The target is an exosome protein from Nanoarchaeota, possibly a single domain of it.

Target sequence: MRVSEVKLSVIVHEGEDYNKIKEKVLDLLEGIDKEKVDIIENRGEGIVSSNLIYISVKIKKKEHIHTFFRNLIKRGLDIDRFLDEMNFDEDYNIYVRLDKSYLLEKDKVFPLYGDDVFHLKISIDGYGKDKEKVRDFFERYLKEVSNL

Starting antibody Fv, each chain numbered sequentially: VH: EVKLHQSGAELVNPGASVKISCKAPGYTFTSRRIEWVKQRPGHGLEWIGEISLRSGKTNYNEKFKDKATFTADTSSNTAYMQLSSLTSDDSAVYYCAKNRFAYWGQGTTVTVSS VL: DIELTQSPSSMYASLGERVTITCKASQDRRVPINWFQQKPGKSPKTLIYHTDKLADGVPSRFSGSGSGQDYSLIISSLEFEDMGIYYCLQFGPYSNTFGGGTKLELK

All structures and outcomes below are computational predictions, untested by experiment.

The first step changed VH Arg33 to Tyr and VH Arg54 to Asn. VH Arg33 had formed salt bridges with target Asp84 and Glu85 but lay against the like-charged Arg81, while VH Arg54 had paired with Asp80. The variant was predicted to bind better and became the reference. The tyrosine packed against target Asp78, Asp80 and Arg81 and hydrogen-bonded to Asp78; the asparagine hydrogen-bonded to Asp80 and Glu139. Relieving the repulsion may have helped, as may a new salt bridge from VH Arg32 to Asp80.

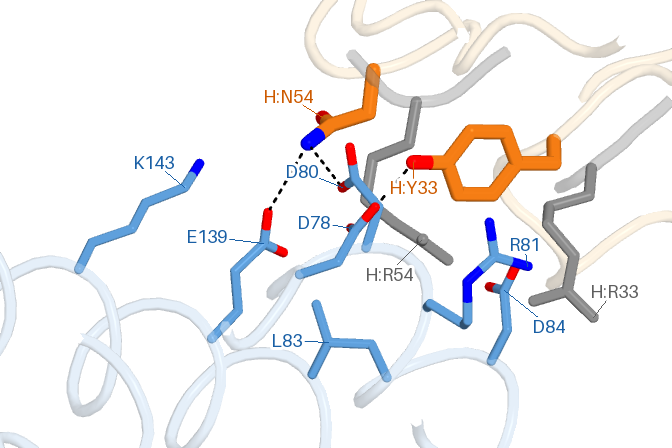
VH Arg33 to Tyr and Arg54 to Asn near target Asp78, Asp80, Arg81 and Glu139, with old side chains gray, new ones orange and target residues blue. These views use one predicted model apiece and draw its polar contacts as dashes; the description keeps to bonds found in a majority of the models.

Next came VH Arg32 to Asn and VH Arg100 to Tyr. The first arginine had bridged target Asp80 and Glu139; the second had paired with Glu85 and hydrogen-bonded to the Asp84 backbone. Predicted binding was much weaker, and the reference stayed. No reliable binding mode emerged, plausibly because two positive charges facing an acidic surface were gone.

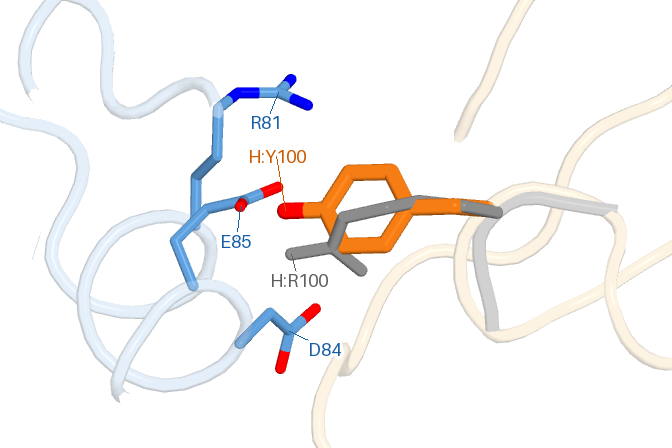
VH Arg100 to Tyr, overlaid on the reference pose, near target Asp84 and Glu85.

VH Arg100 to Asp was then combined with VL Tyr94 to Lys, whose ring had rested on target Tyr102 amid hydrogen bonds to Ser101 and Tyr102. Predicted affinity was far lower, and both were discarded. The complex could not be modelled with confidence, but an aspartate would be expected to repel target Glu85.

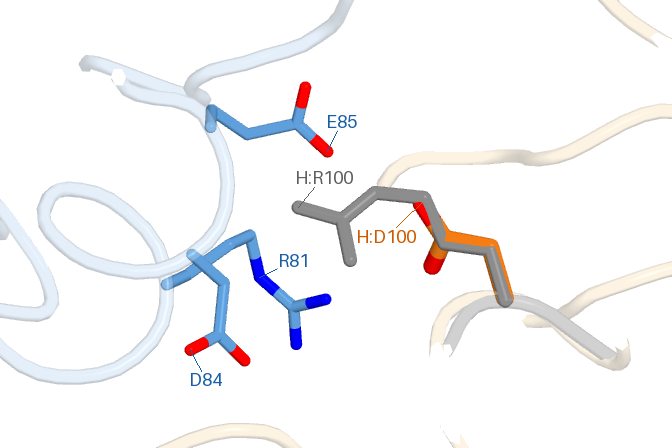
VH Arg100 to Asp, overlaid on the reference pose, near target Asp84 and Glu85.

The following step made VH Arg100 to Lys at the Glu85 salt bridge, plus VH Ser52 to Ile, replacing a hydrogen-bond partner of target Asp80. This pair was predicted to bind far more weakly and was dropped. Lysine kept the salt bridge but not the bond to the Asp84 backbone. Isoleucine only packed against Asp80, and VH Ser55 also lost its bond there. Keeping the charge apparently could not make up for these polar contacts.

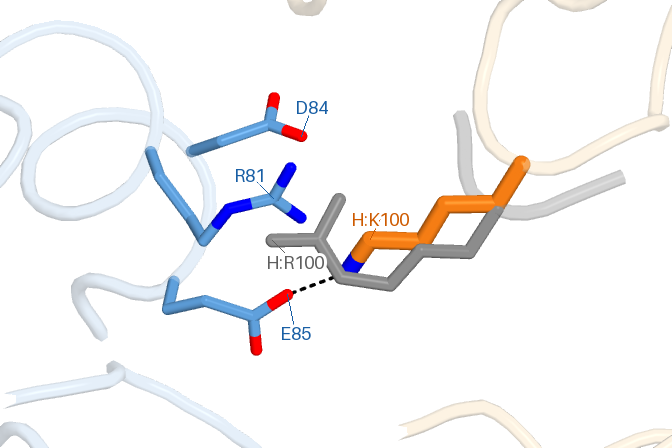
VH Arg100 to Lys near target Arg81, Asp84 and Glu85.

VH Arg100 to Ser accompanied VL Tyr94 to Phe, altering the partners of target Glu85 and of Ser101 and Tyr102. The combination was predicted to be strongly deleterious and was not kept. Serine, short and uncharged, made no lasting contact. Phenylalanine packed against target Tyr102 and Lys106 without the former hydrogen bonds. Either loss could have mattered.

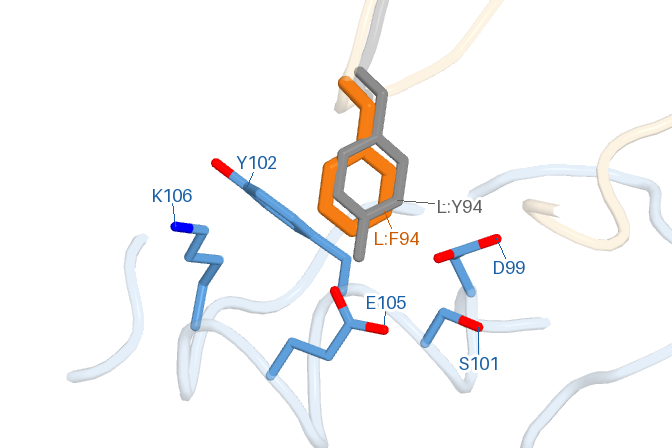
VL Tyr94 to Phe near target Ser101, Tyr102 and Lys106.

Another step introduced VH Phe29 to Tyr, where there had been no persistent target contact, and VL Pro32 to Thr, which had touched target Gly114. Predicted affinity was higher, making this the new reference. The tyrosine packed against target Arg135 and the threonine against Tyr113, although VL Val31 lost contact with Leu112. The new packing may explain the gain, but the two contributions could not be separated.

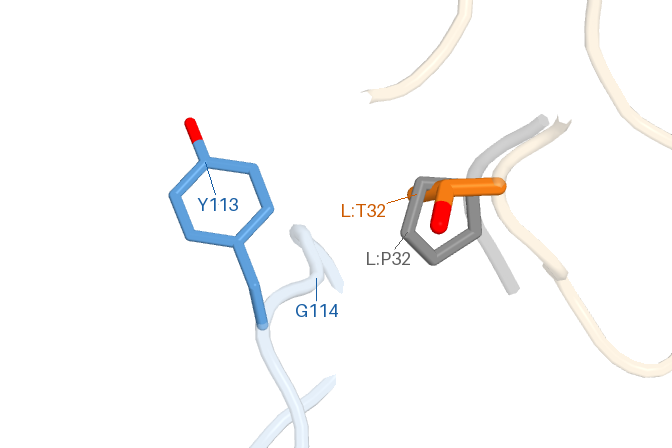
VL Pro32 to Thr beside target Tyr113 and Gly114.

VL Val31 to Thr and VL Tyr94 to Leu followed. The valine now lacked a steady partner, while the tyrosine lay against target Tyr102 and Lys106 and hydrogen-bonded to Glu105. The design was predicted to bind more tightly and became the reference. Threonine only grazed the target, whereas leucine packed against Phe110. VL Pro93 also gained target Leu112, and VL Arg30 a backbone bond to Asp115. A better fit to this hydrophobic patch may have outweighed the contacts lost.

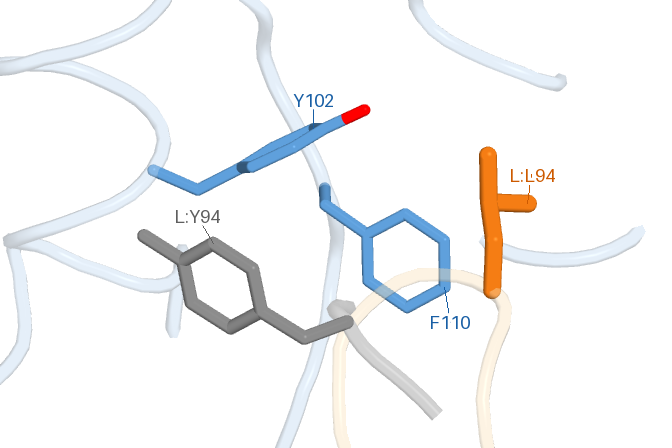
VL Tyr94 to Leu near target Tyr102 and Phe110, with the old binder overlaid on the new pose.

The next mutations were VL His50 to Leu and VL Leu94 to Lys, at residues packing against target Tyr113 and Phe110, respectively. The variant was predicted to bind much worse and was set aside. Its placement was uncertain, though a charged lysine would probably suit Phe110 poorly.

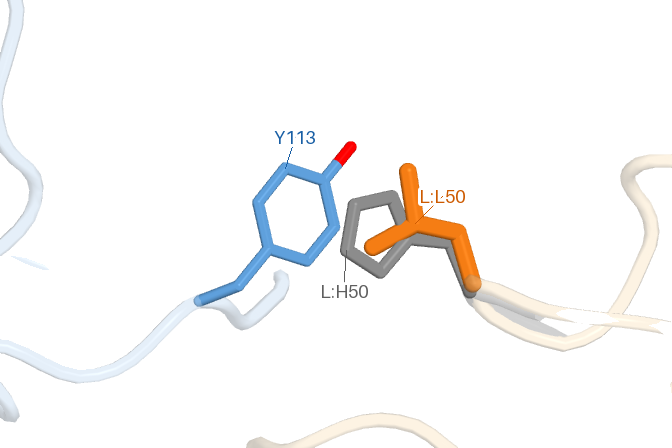
VL His50 to Leu, overlaid on the reference pose, beside target Tyr113.

VH Tyr33 to Asp was tried with VL His50 to Val. The former ring had covered target Asp78, Asp80 and Arg81, and the latter had met Tyr113. Predicted binding was far weaker, leaving the reference unchanged. No dependable pose was found; both rings were gone, and the added carboxylate was probably unwelcome among the target's aspartates.

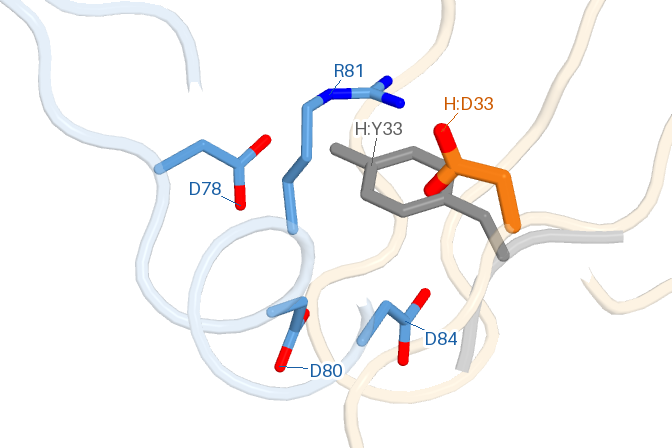
VH Tyr33 to Asp, overlaid on the reference pose, near target Asp78, Asp80 and Arg81.

Then came VH Tyr33 to His and VL Leu94 to Phe, changing the contacts with target Asp78, Asp80 and Arg81 and with Phe110. Predicted affinity was much lower, so neither was retained. Histidine packed against Asp80 and Arg81 and hydrogen-bonded to Asp84, but missed Asp78. Phenylalanine met Tyr102 instead of Phe110, and VL Pro93 lost target Asp99 and Leu112. Shape seemed to matter beyond simply supplying a ring.

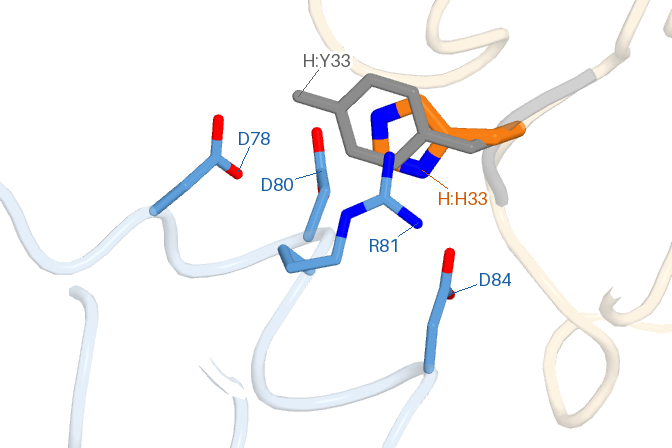
VH Tyr33 to His near target Asp78, Asp80, Arg81 and Asp84.

VH Tyr33 to Gly and VH Arg100 to Tyr together replaced the ring over target Arg81 and the partner of Glu85. They were predicted to be highly deleterious and were discarded. The model found no convincing arrangement, consistent with losing a packing surface and a salt bridge at once.

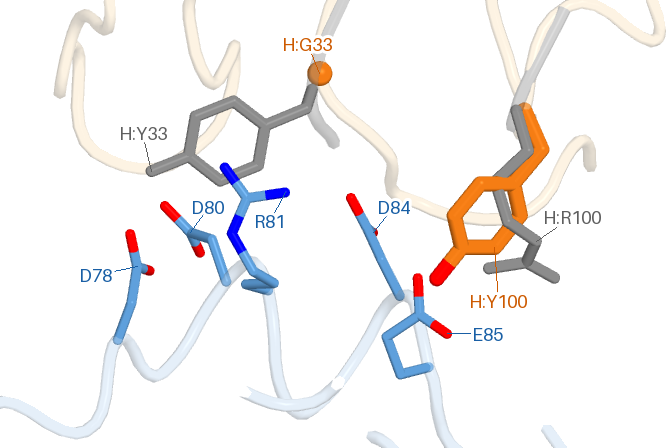
VH Tyr33 to Gly and Arg100 to Tyr, overlaid on the reference pose, near target Asp78, Arg81 and Glu85.

VH Ser55 to Thr was paired with VH Arg100 to Pro. The serine had bonded to target Asp80 through both backbone and side chain, and the arginine had paired with Glu85. This design was predicted to bind much more weakly and was dropped. Threonine kept only the side-chain bond, and proline made no stable contact. The missing salt bridge was a likely contributor.

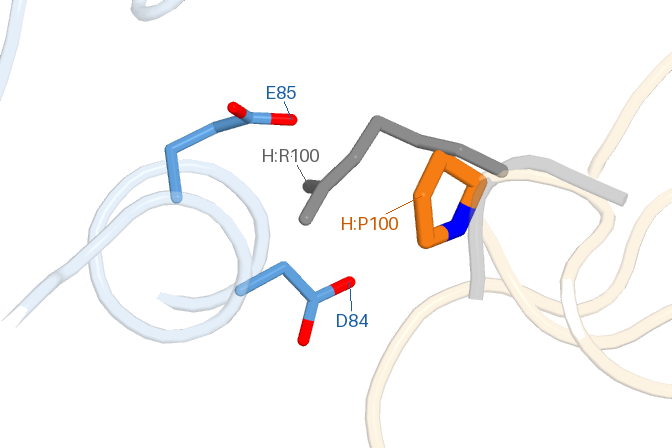
VH Arg100 to Pro near target Asp84 and Glu85.

A further step made VL His50 to Leu, beside target Tyr113, and VL Pro93 to Val, which had nestled against Asp99, Tyr102, Phe110 and Leu112. Predicted binding was much weaker, and the reference held. Leucine lost Tyr113, valine kept only Tyr102 and Phe110, and the antibody shifted on the target. The two original rings may have helped to seat VL.

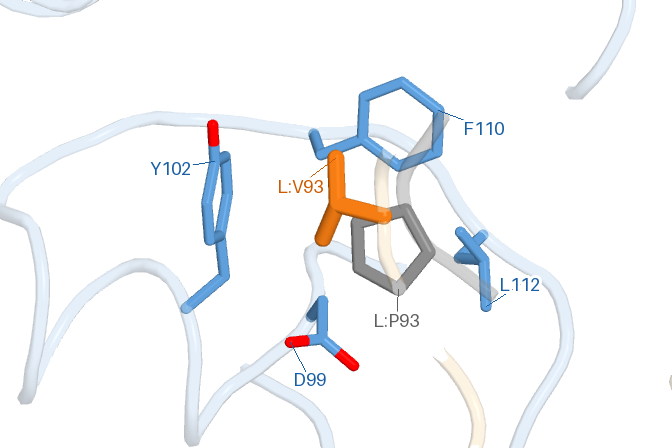
VL Pro93 to Val near target Asp99, Tyr102, Phe110 and Leu112.

VH Arg32 to Tyr and VL Thr32 to Gln replaced the salt-bridge partner of target Asp80 and Glu139 and a residue touching Tyr113. The variant was predicted to bind worse and was not adopted. Tyrosine packed against target Asp80, Leu83 and Glu139, hydrogen-bonding to the last, while glutamine added Gly114 and a hydrogen bond to Asp115. These extra contacts perhaps could not repay the lost salt bridges.

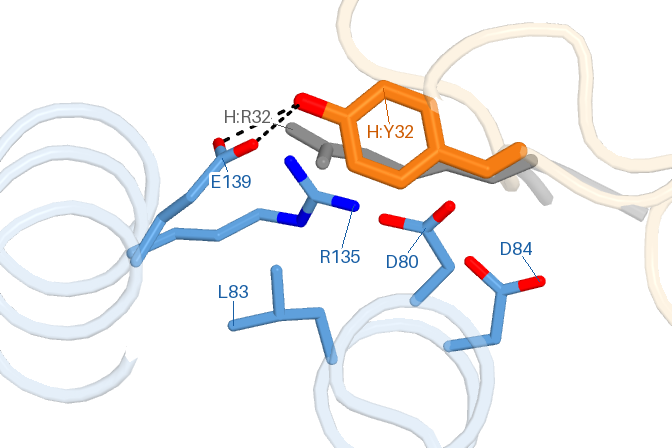
VH Arg32 to Tyr near target Asp80, Leu83 and Glu139.

The best design carried VH Tyr29, Tyr33 and Asn54 with VL Thr31, Thr32 and Leu94. It had a confidently modelled interface and was predicted to bind far better than the starting antibody.

Final sequence: VH: EVKLHQSGAELVNPGASVKISCKAPGYTYTSRYIEWVKQRPGHGLEWIGEISLNSGKTNYNEKFKDKATFTADTSSNTAYMQLSSLTSDDSAVYYCAKNRFAYWGQGTTVTVSS VL: DIELTQSPSSMYASLGERVTITCKASQDRRTTINWFQQKPGKSPKTLIYHTDKLADGVPSRFSGSGSGQDYSLIISSLEFEDMGIYYCLQFGPLSNTFGGGTKLELK

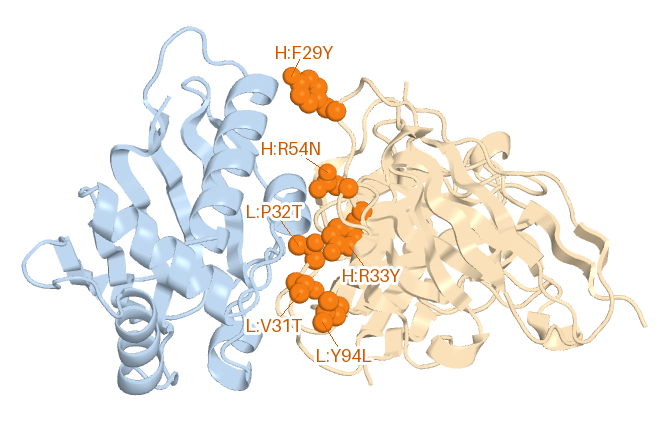
The final complex, with the target pale blue, the antibody pale orange and the mutated side chains as orange spheres.

Because mutations came in pairs, single-position preferences remain inferences. On the target's acidic face, the predictions favor arginine at VH 32, for Asp80 and Glu139, and at VH 100, for Glu85; every variant replacing either fared worse. They favor tyrosine at VH 33, where target Arg81 interrupts the negative charge, and small hydrogen-bonding residues at VH 52, 54 and 55 around Asp80. VH Glu50 and Lys57 complement target Arg81 and Asp78, while VH Tyr29 meets Arg135.

In VL, the predictions favor close packing: Pro93 and Leu94 against the patch around target Phe110, and Thr32 and His50 against Tyr113, with VL Arg30 pairing with target Asp116. They argue against acidic residues at VH 33 or 100, lysine at VL 94, and trading salt bridges or hydrogen bonds on the acidic face for mere bulk.